# Refining a nanobody against CheW

The starting design is a 121-residue nanobody modelled against the strands and adjoining loops of CheW, a chemotaxis protein from Burkholderiales. All structures and outcomes here are computed, and none has been confirmed by experiment.

Target sequence: MSKSAEFITFYLGDFFFGIIATDVMELNRDLKITPVPKSPKTIRGIVNLRGEIVPAINMHERFKLDSSCPEDGSISIILQSGNLTIAALVDDVGEIIALHQDTFEPPPKNFPETSKELIVGVHKLPNRLLLIVDAKRIASDLTQPQYLHQPEQALLALQQ

Starting nanobody: QVQLVESGGGLVQAGGSLRLSCTASGYKFFFYTMAWYRQAPGKERELVAAIDKDGKTNYADSVKGRFTISRDNTKNTVSLQMDSLKPEDTAVYYCNADLKVEGSGEEKNFWGQGTQVTVSS

Numbering runs sequentially along each chain, without an antibody scheme. The binder's CDR1 sets Phe30 and Phe31 against a hydrophobic patch formed by target Ile8, Leu27, Ile75, Val93 and Ile96. CDR2 meets target Arg29, while CDR3 runs along the target strand from Glu95 to Ala98. Every change is made to the binder.

## Step 1

The first variant has arginine in place of Tyr27, which rests on target Ile8, and leucine in place of Phe30, which contacts target Leu27, Arg29, Ile75 and Val93. Predicted affinity decreases sharply. No reliable pose emerges, perhaps because both aromatic rings help seat CDR1.

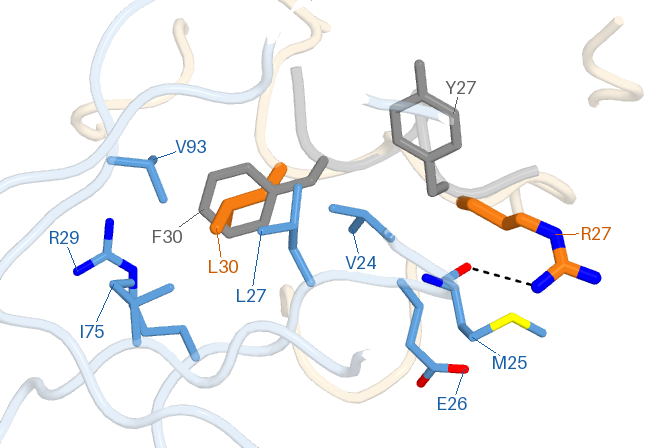
Arg27 and Leu30 near target Leu27, Arg29, Ile75 and Val93, with old side chains gray, new ones orange and target residues blue. Only one of the repeated predictions is pictured each time, with dashes for its possible hydrogen bonds; the text follows the consensus of the predictions, so the two can differ.

## Step 2

Again from the start, leucine goes in place of Phe31, valine in place of Glu102 and arginine in place of Lys108. The old residues respectively cover the hydrophobic patch, bond to the backbone of target Ile96 and Ala98, and pair with target Glu6.

Predicted binding is essentially unchanged, and the changes are not kept. The pose shifts and Leu31 loses target Leu27 and Val93. Arg108 keeps the salt bridge and Val102 the backbone bonds, which need no particular side chain.

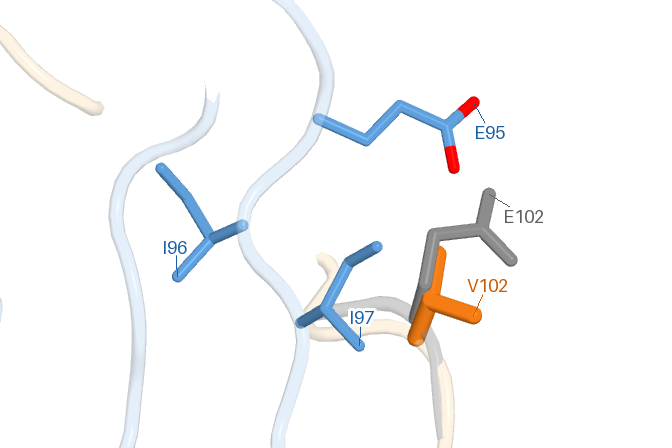
Valine in place of Glu102, beside target Glu95, Ile96 and Ile97.

## Step 3

CDR3 receives tryptophan in place of Val101, which touches target Glu6 and Ile96 through Ala98, and phenylalanine in place of Ser104, which grazes target Ala98. The pair is predicted to be strongly deleterious. The binder cannot be placed confidently, possibly because the rings crowd the strand pairing.

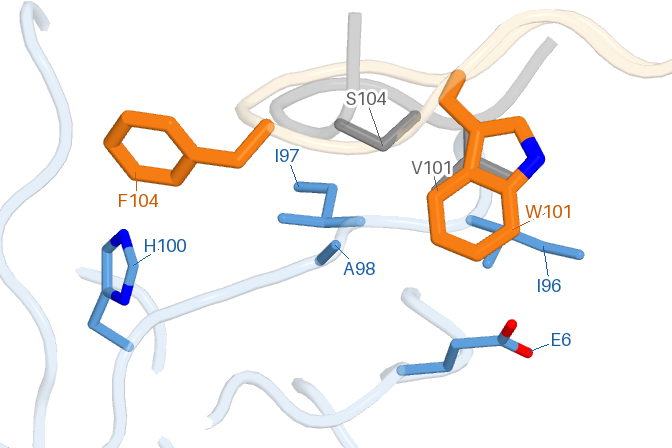
Trp101 and Phe104 near target Ile96, Ile97 and Ala98.

## Step 4

Next come arginine in place of Lys28, tryptophan in place of Phe31 and isoleucine in place of Val101. Lys28 pairs with target Glu6, and the other two flank target Ile96.

Predicted binding is reduced. Arg28 keeps the salt bridge and Trp31 bonds to the backbone of target Gly94, but Trp31 loses target Val93, Ile101 loses target Ile97 and Phe30 loses target Ile75. Larger side chains may disturb the fit.

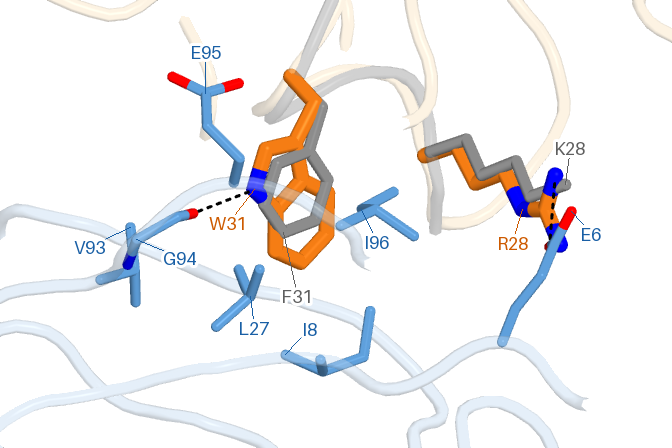
Trp31 and Arg28 near target Glu6, Ile8, Leu27 and Gly94.

## Step 5

This step puts arginine in place of Lys53, which bonds through its backbone to target Arg29 despite their like charges, and valine in place of Glu102, which lies against target Glu95 and Ile97. Predicted affinity increases, making this the running best.

Arg53 hydrogen-bonds to the backbone of target Val93 and Gly94 and forms a salt bridge with target Glu95. Val102 preserves the strand pairing while removing a negative charge beside that glutamate. Either change could contribute.

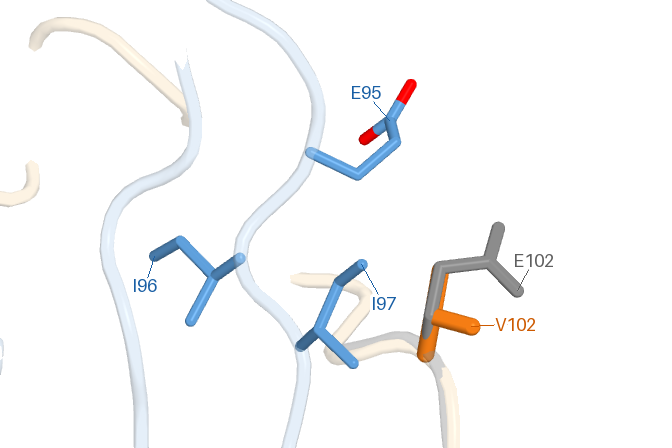
Valine in place of Glu102, alongside target Glu95, Ile96 and Ile97.

## Step 6

Valine goes in place of both Tyr27, now touching target Ile8, Ala21 and Val24, and Phe31, on the hydrophobic patch. Tryptophan goes in place of Val102, on the target strand. The result is far inferior by the score, with no dependable pose. Lost CDR1 packing or added CDR3 bulk could be responsible.

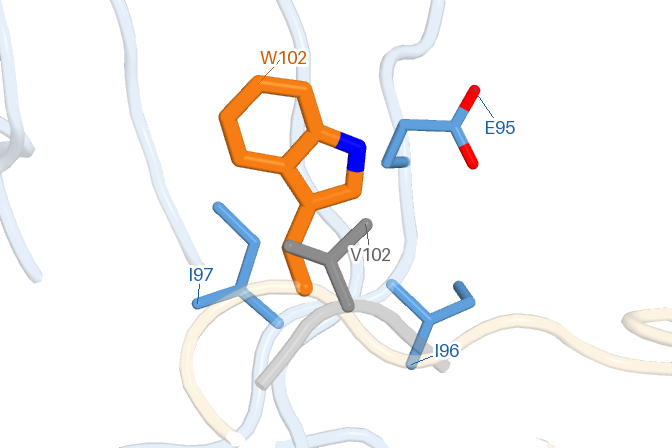
Tryptophan in place of Val102, near target Glu95, Ile96 and Ile97.

## Step 7

Here CDR1 takes asparagine in place of Tyr27 and leucine in place of Lys28, residues that contact target Ile8 and Glu6 respectively. Predicted binding is greatly reduced. The model finds no convincing pose, so the cause is unclear.

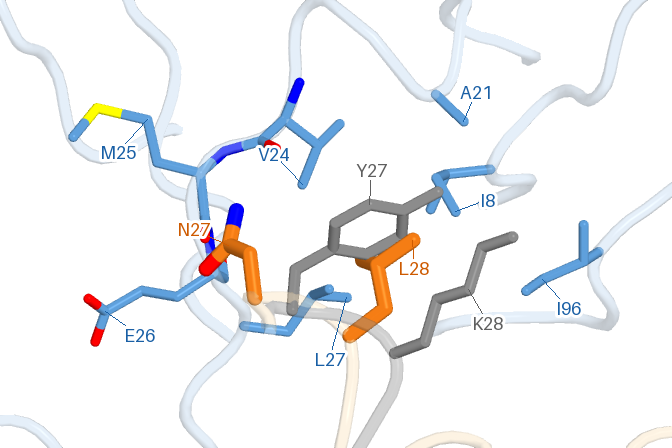
Asn27 and Leu28, with the variant laid onto the earlier pose, near target Ile8, Ala21 and Val24.

## Step 8

The changes are leucine in place of Phe31, proline in place of Arg53 and alanine in place of Asp54. Phe31 covers the patch, Arg53 reaches target Val93 through Glu95, and Asp54 pairs with target Arg29.

Together they are expected to hurt badly. In a shifted pose, Leu31 touches only target Ile8 and Ile96, Pro53 merely brushes target Leu27, and Ala54 bonds to target Arg29 through its backbone. Losing both CDR2 salt bridges probably matters.

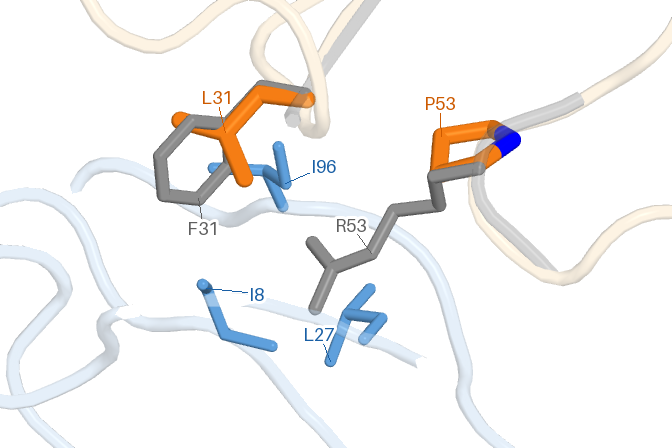
Leu31 and Pro53 near target Ile8, Leu27 and Ile96, with the old binder laid onto the new pose.

## Step 9

This variant carries glutamate in place of Phe30, which lies on target Leu27, Arg29 and Val93, and tryptophan in place of Asp54, the partner of target Arg29. Predicted affinity decreases steeply.

The binder shifts, leaving Glu30 against target Glu26 while Trp54 takes over the phenylalanine's contacts. That exchange apparently cannot offset a lost salt bridge and two neighbouring acids.

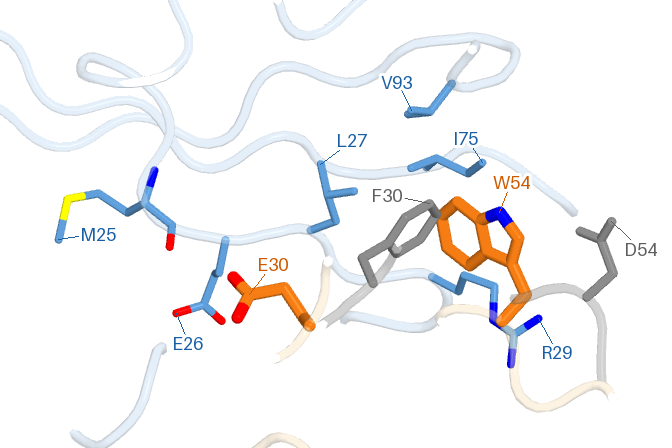
Glu30 and Trp54 near target Glu26, Leu27, Arg29 and Val93.

## Step 10

Lysine goes in place of Phe30, on the patch, and serine in place of Arg53, which reaches target Val93 through Glu95. The combination is predicted to be highly deleterious and yields no trustworthy pose. Lysine likely suits the nonpolar surface poorly, and serine lacks arginine's reach.

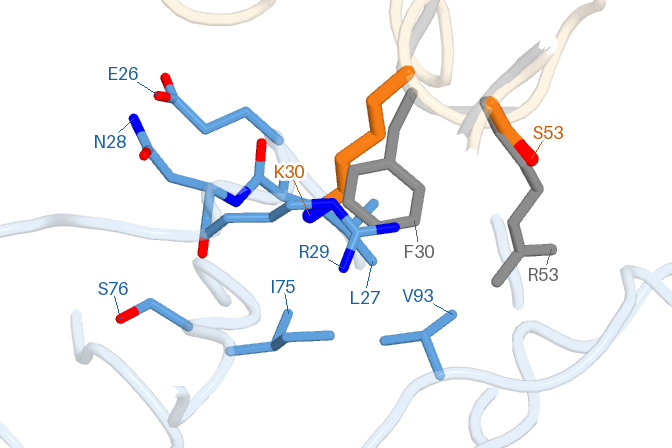
Lys30 and Ser53, with the variant laid onto the earlier pose, near target Leu27, Arg29 and Val93.

## Step 11

This step tries leucine in place of Phe31 on the patch, glutamate in place of Asp54 opposite target Arg29, and arginine in place of Lys108, which currently has no stable contact. The variant is inferior by the score.

The pose moves. Glu54 keeps the salt bridge but approaches the like-charged target Asp92, and Leu31 touches only target Ile8. These drawbacks may outweigh Arg108's pairing with target Glu6.

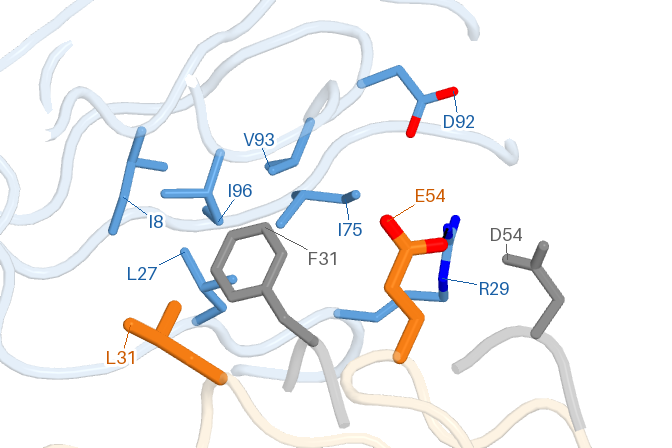
Leu31 and Glu54 near target Ile8, Arg29 and Asp92.

## Step 12

Asparagine in place of Tyr27 and leucine in place of Lys28 return, joined by alanine in place of Leu99. The old residues respectively rest on target Ile8, pair with target Glu6 and skim target Ile96. Predicted binding is improved, and all three enter the running best.

Asn27 hydrogen-bonds to the backbone of target Ala21 and Val24, Leu28 covers target Ile8, and Lys108 pairs with target Glu6. Only Ala99 separates this variant from step 7, yet it makes no lasting target contact. It may give the loops room to settle, though the contacts do not show this.

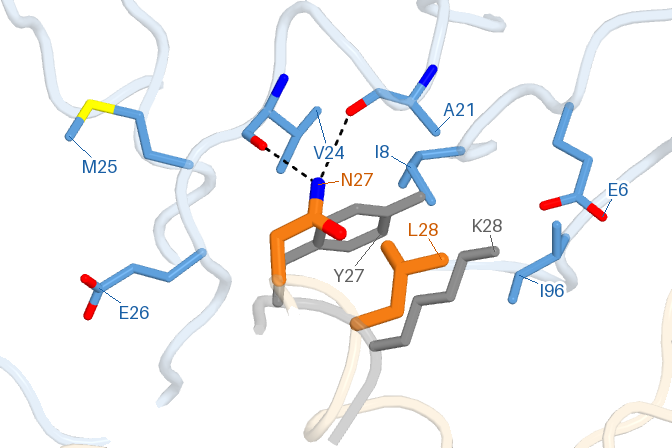
Asn27 and Leu28 near target Glu6, Ile8, Ala21 and Val24.

## Step 13

CDR3 takes arginine in place of both Asp98, which has no stable target contact, and Lys100, which lightly touches target Glu95 and Ile96. The pair is predicted to be beneficial and joins the running best.

Neither arginine gains a contact, so direct interactions do not explain the result. Added positive charge might suit this acidic part of the target.

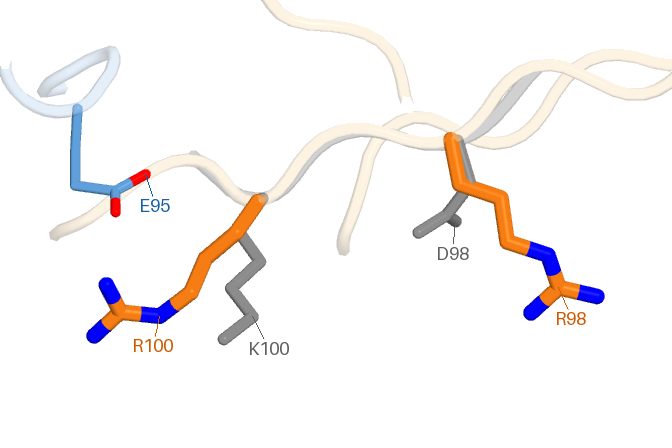
Arg100 and Arg98, shown with target Glu95.

## Step 14

Now come tryptophan in place of Asp54, tyrosine in place of Arg100 and threonine in place of Ser104. Asp54 pairs with target Arg29, while the others only skirt the target strand. Predicted affinity decreases greatly.

Trp54 spreads over the patch, Tyr100 meets target Glu95 and Thr104 meets target Ala98. However, the salt bridge disappears, as do Asn27's hydrogen bonds, suggesting that the added bulk displaces CDR1.

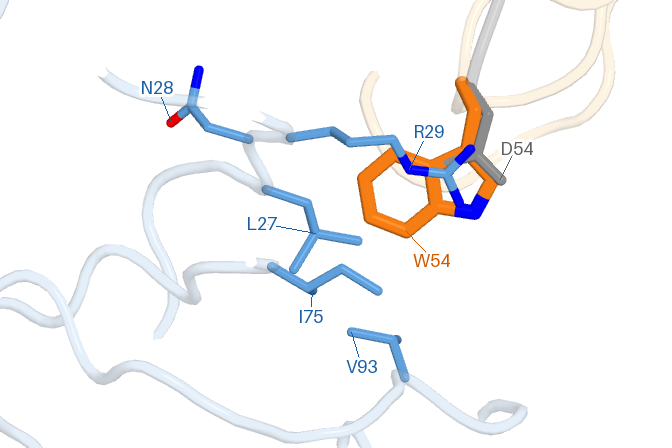
Trp54 near target Leu27, Arg29, Ile75 and Val93, with the old binder laid onto the new pose.

## Step 15

Threonine goes in place of Asn27, which bonds to target Ala21 and Val24, and valine in place of Phe31, on the patch. Predicted binding is much reduced. Thr27 touches target Met25 without those bonds, and Val31 scarcely reaches the patch. Both side chains are probably too short.

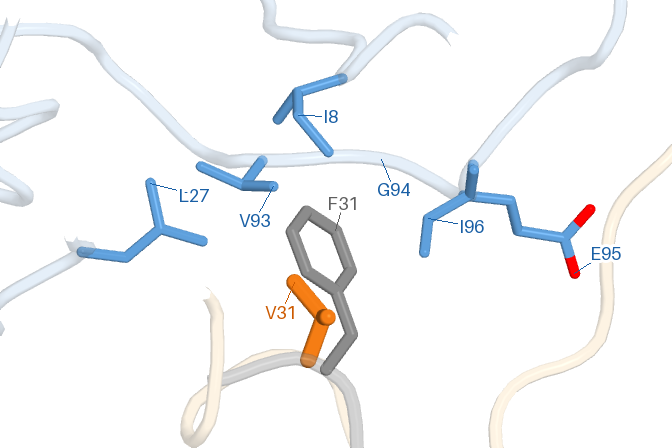
Valine in place of Phe31, near target Ile8, Leu27, Val93 and Ile96.

## Step 16

This variant has glutamine in place of Leu28, tyrosine in place of Phe30 and lysine in place of Arg100. The old residues respectively cover target Ile8, reach target Ile75 within the patch, and graze target Glu95. It is markedly inferior by the score.

Gln28 bonds to target Glu6 but leaves Ile8, Tyr30 bonds to target Arg29 but leaves Ile75, and Lys100 stays peripheral. The new hydrogen bonds seem a poor trade for nonpolar packing.

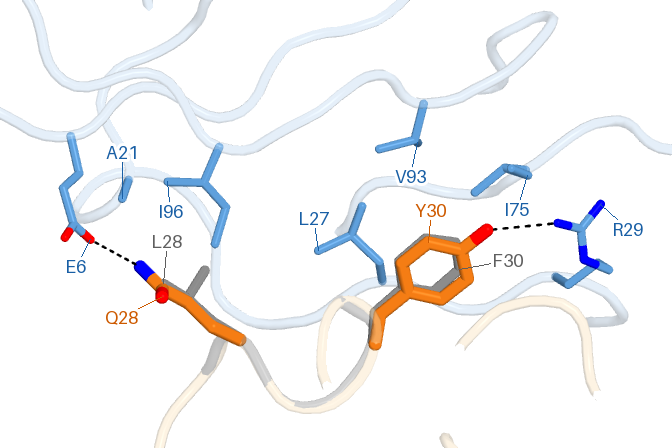
Tyr30 and Gln28 near target Glu6, Arg29 and Ile75.

## Step 17

Tyrosine in place of Phe30, on the patch, is now combined with isoleucine in place of Lys108, the partner of target Glu6. These changes are expected to hurt substantially. Tyr30 again loses target Ile75, hinting that its hydroxyl fits poorly, but Ile108 also forfeits the salt bridge.

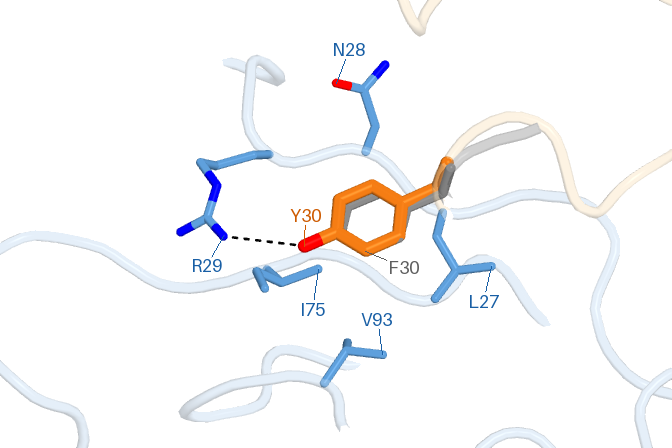
Tyrosine in place of Phe30, near target Leu27, Arg29, Ile75 and Val93.

## Step 18

Glutamine goes in place of both Asn27, which bonds to target Ala21 and Val24, and Leu28, which covers target Ile8. Predicted affinity decreases sharply. Gln27 makes only glancing contact, while Gln28 takes over the backbone bonds and still touches target Ile8. Making one residue do both jobs may strain the loop.

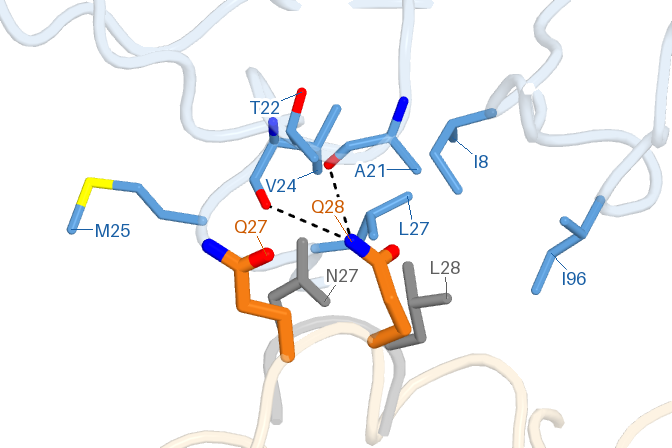
Gln27 and Gln28 near target Ile8, Ala21 and Val24.

## What this target wants

The best design is that of step 13, which accumulates the changes of steps 5, 12 and 13. Its predicted binding is greatly improved over the start, and its interface is modelled with confidence.

Final nanobody: QVQLVESGGGLVQAGGSLRLSCTASGNLFFFYTMAWYRQAPGKERELVAAIDRDGKTNYADSVKGRFTISRDNTKNTVSLQMDSLKPEDTAVYYCNARARVVGSGEEKNFWGQGTQVTVSS

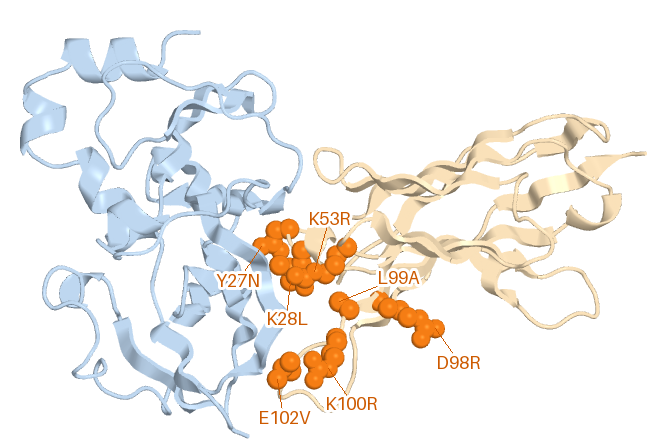
The final complex, with the target pale blue, the binder pale orange and side chains that differ from the start as orange spheres.

The predictions favor phenylalanines at binder positions 30 and 31 to cover the hydrophobic patch. Beside them, Asn27 bonds to exposed target backbone and Leu28 covers target Ile8, a pairing favored only with the small Ala99 present.

In CDR2, they favor Arg53 reaching the backbone of target Val93 and Gly94, and Asp54 opposite target Arg29. In CDR3, compact valines at 101 and 102 suit the target strand, and Lys108 supplies a positive partner for target Glu6. Arginines at 98 and 100 are favored together, for uncertain reasons.

Because changes came in groups, the cautions are inferences. The predictions argue against polar or charged groups at binder position 30, a side chain as small as valine at 31, tryptophan at 54, 101 or 102, and giving up the salt bridge to target Arg29.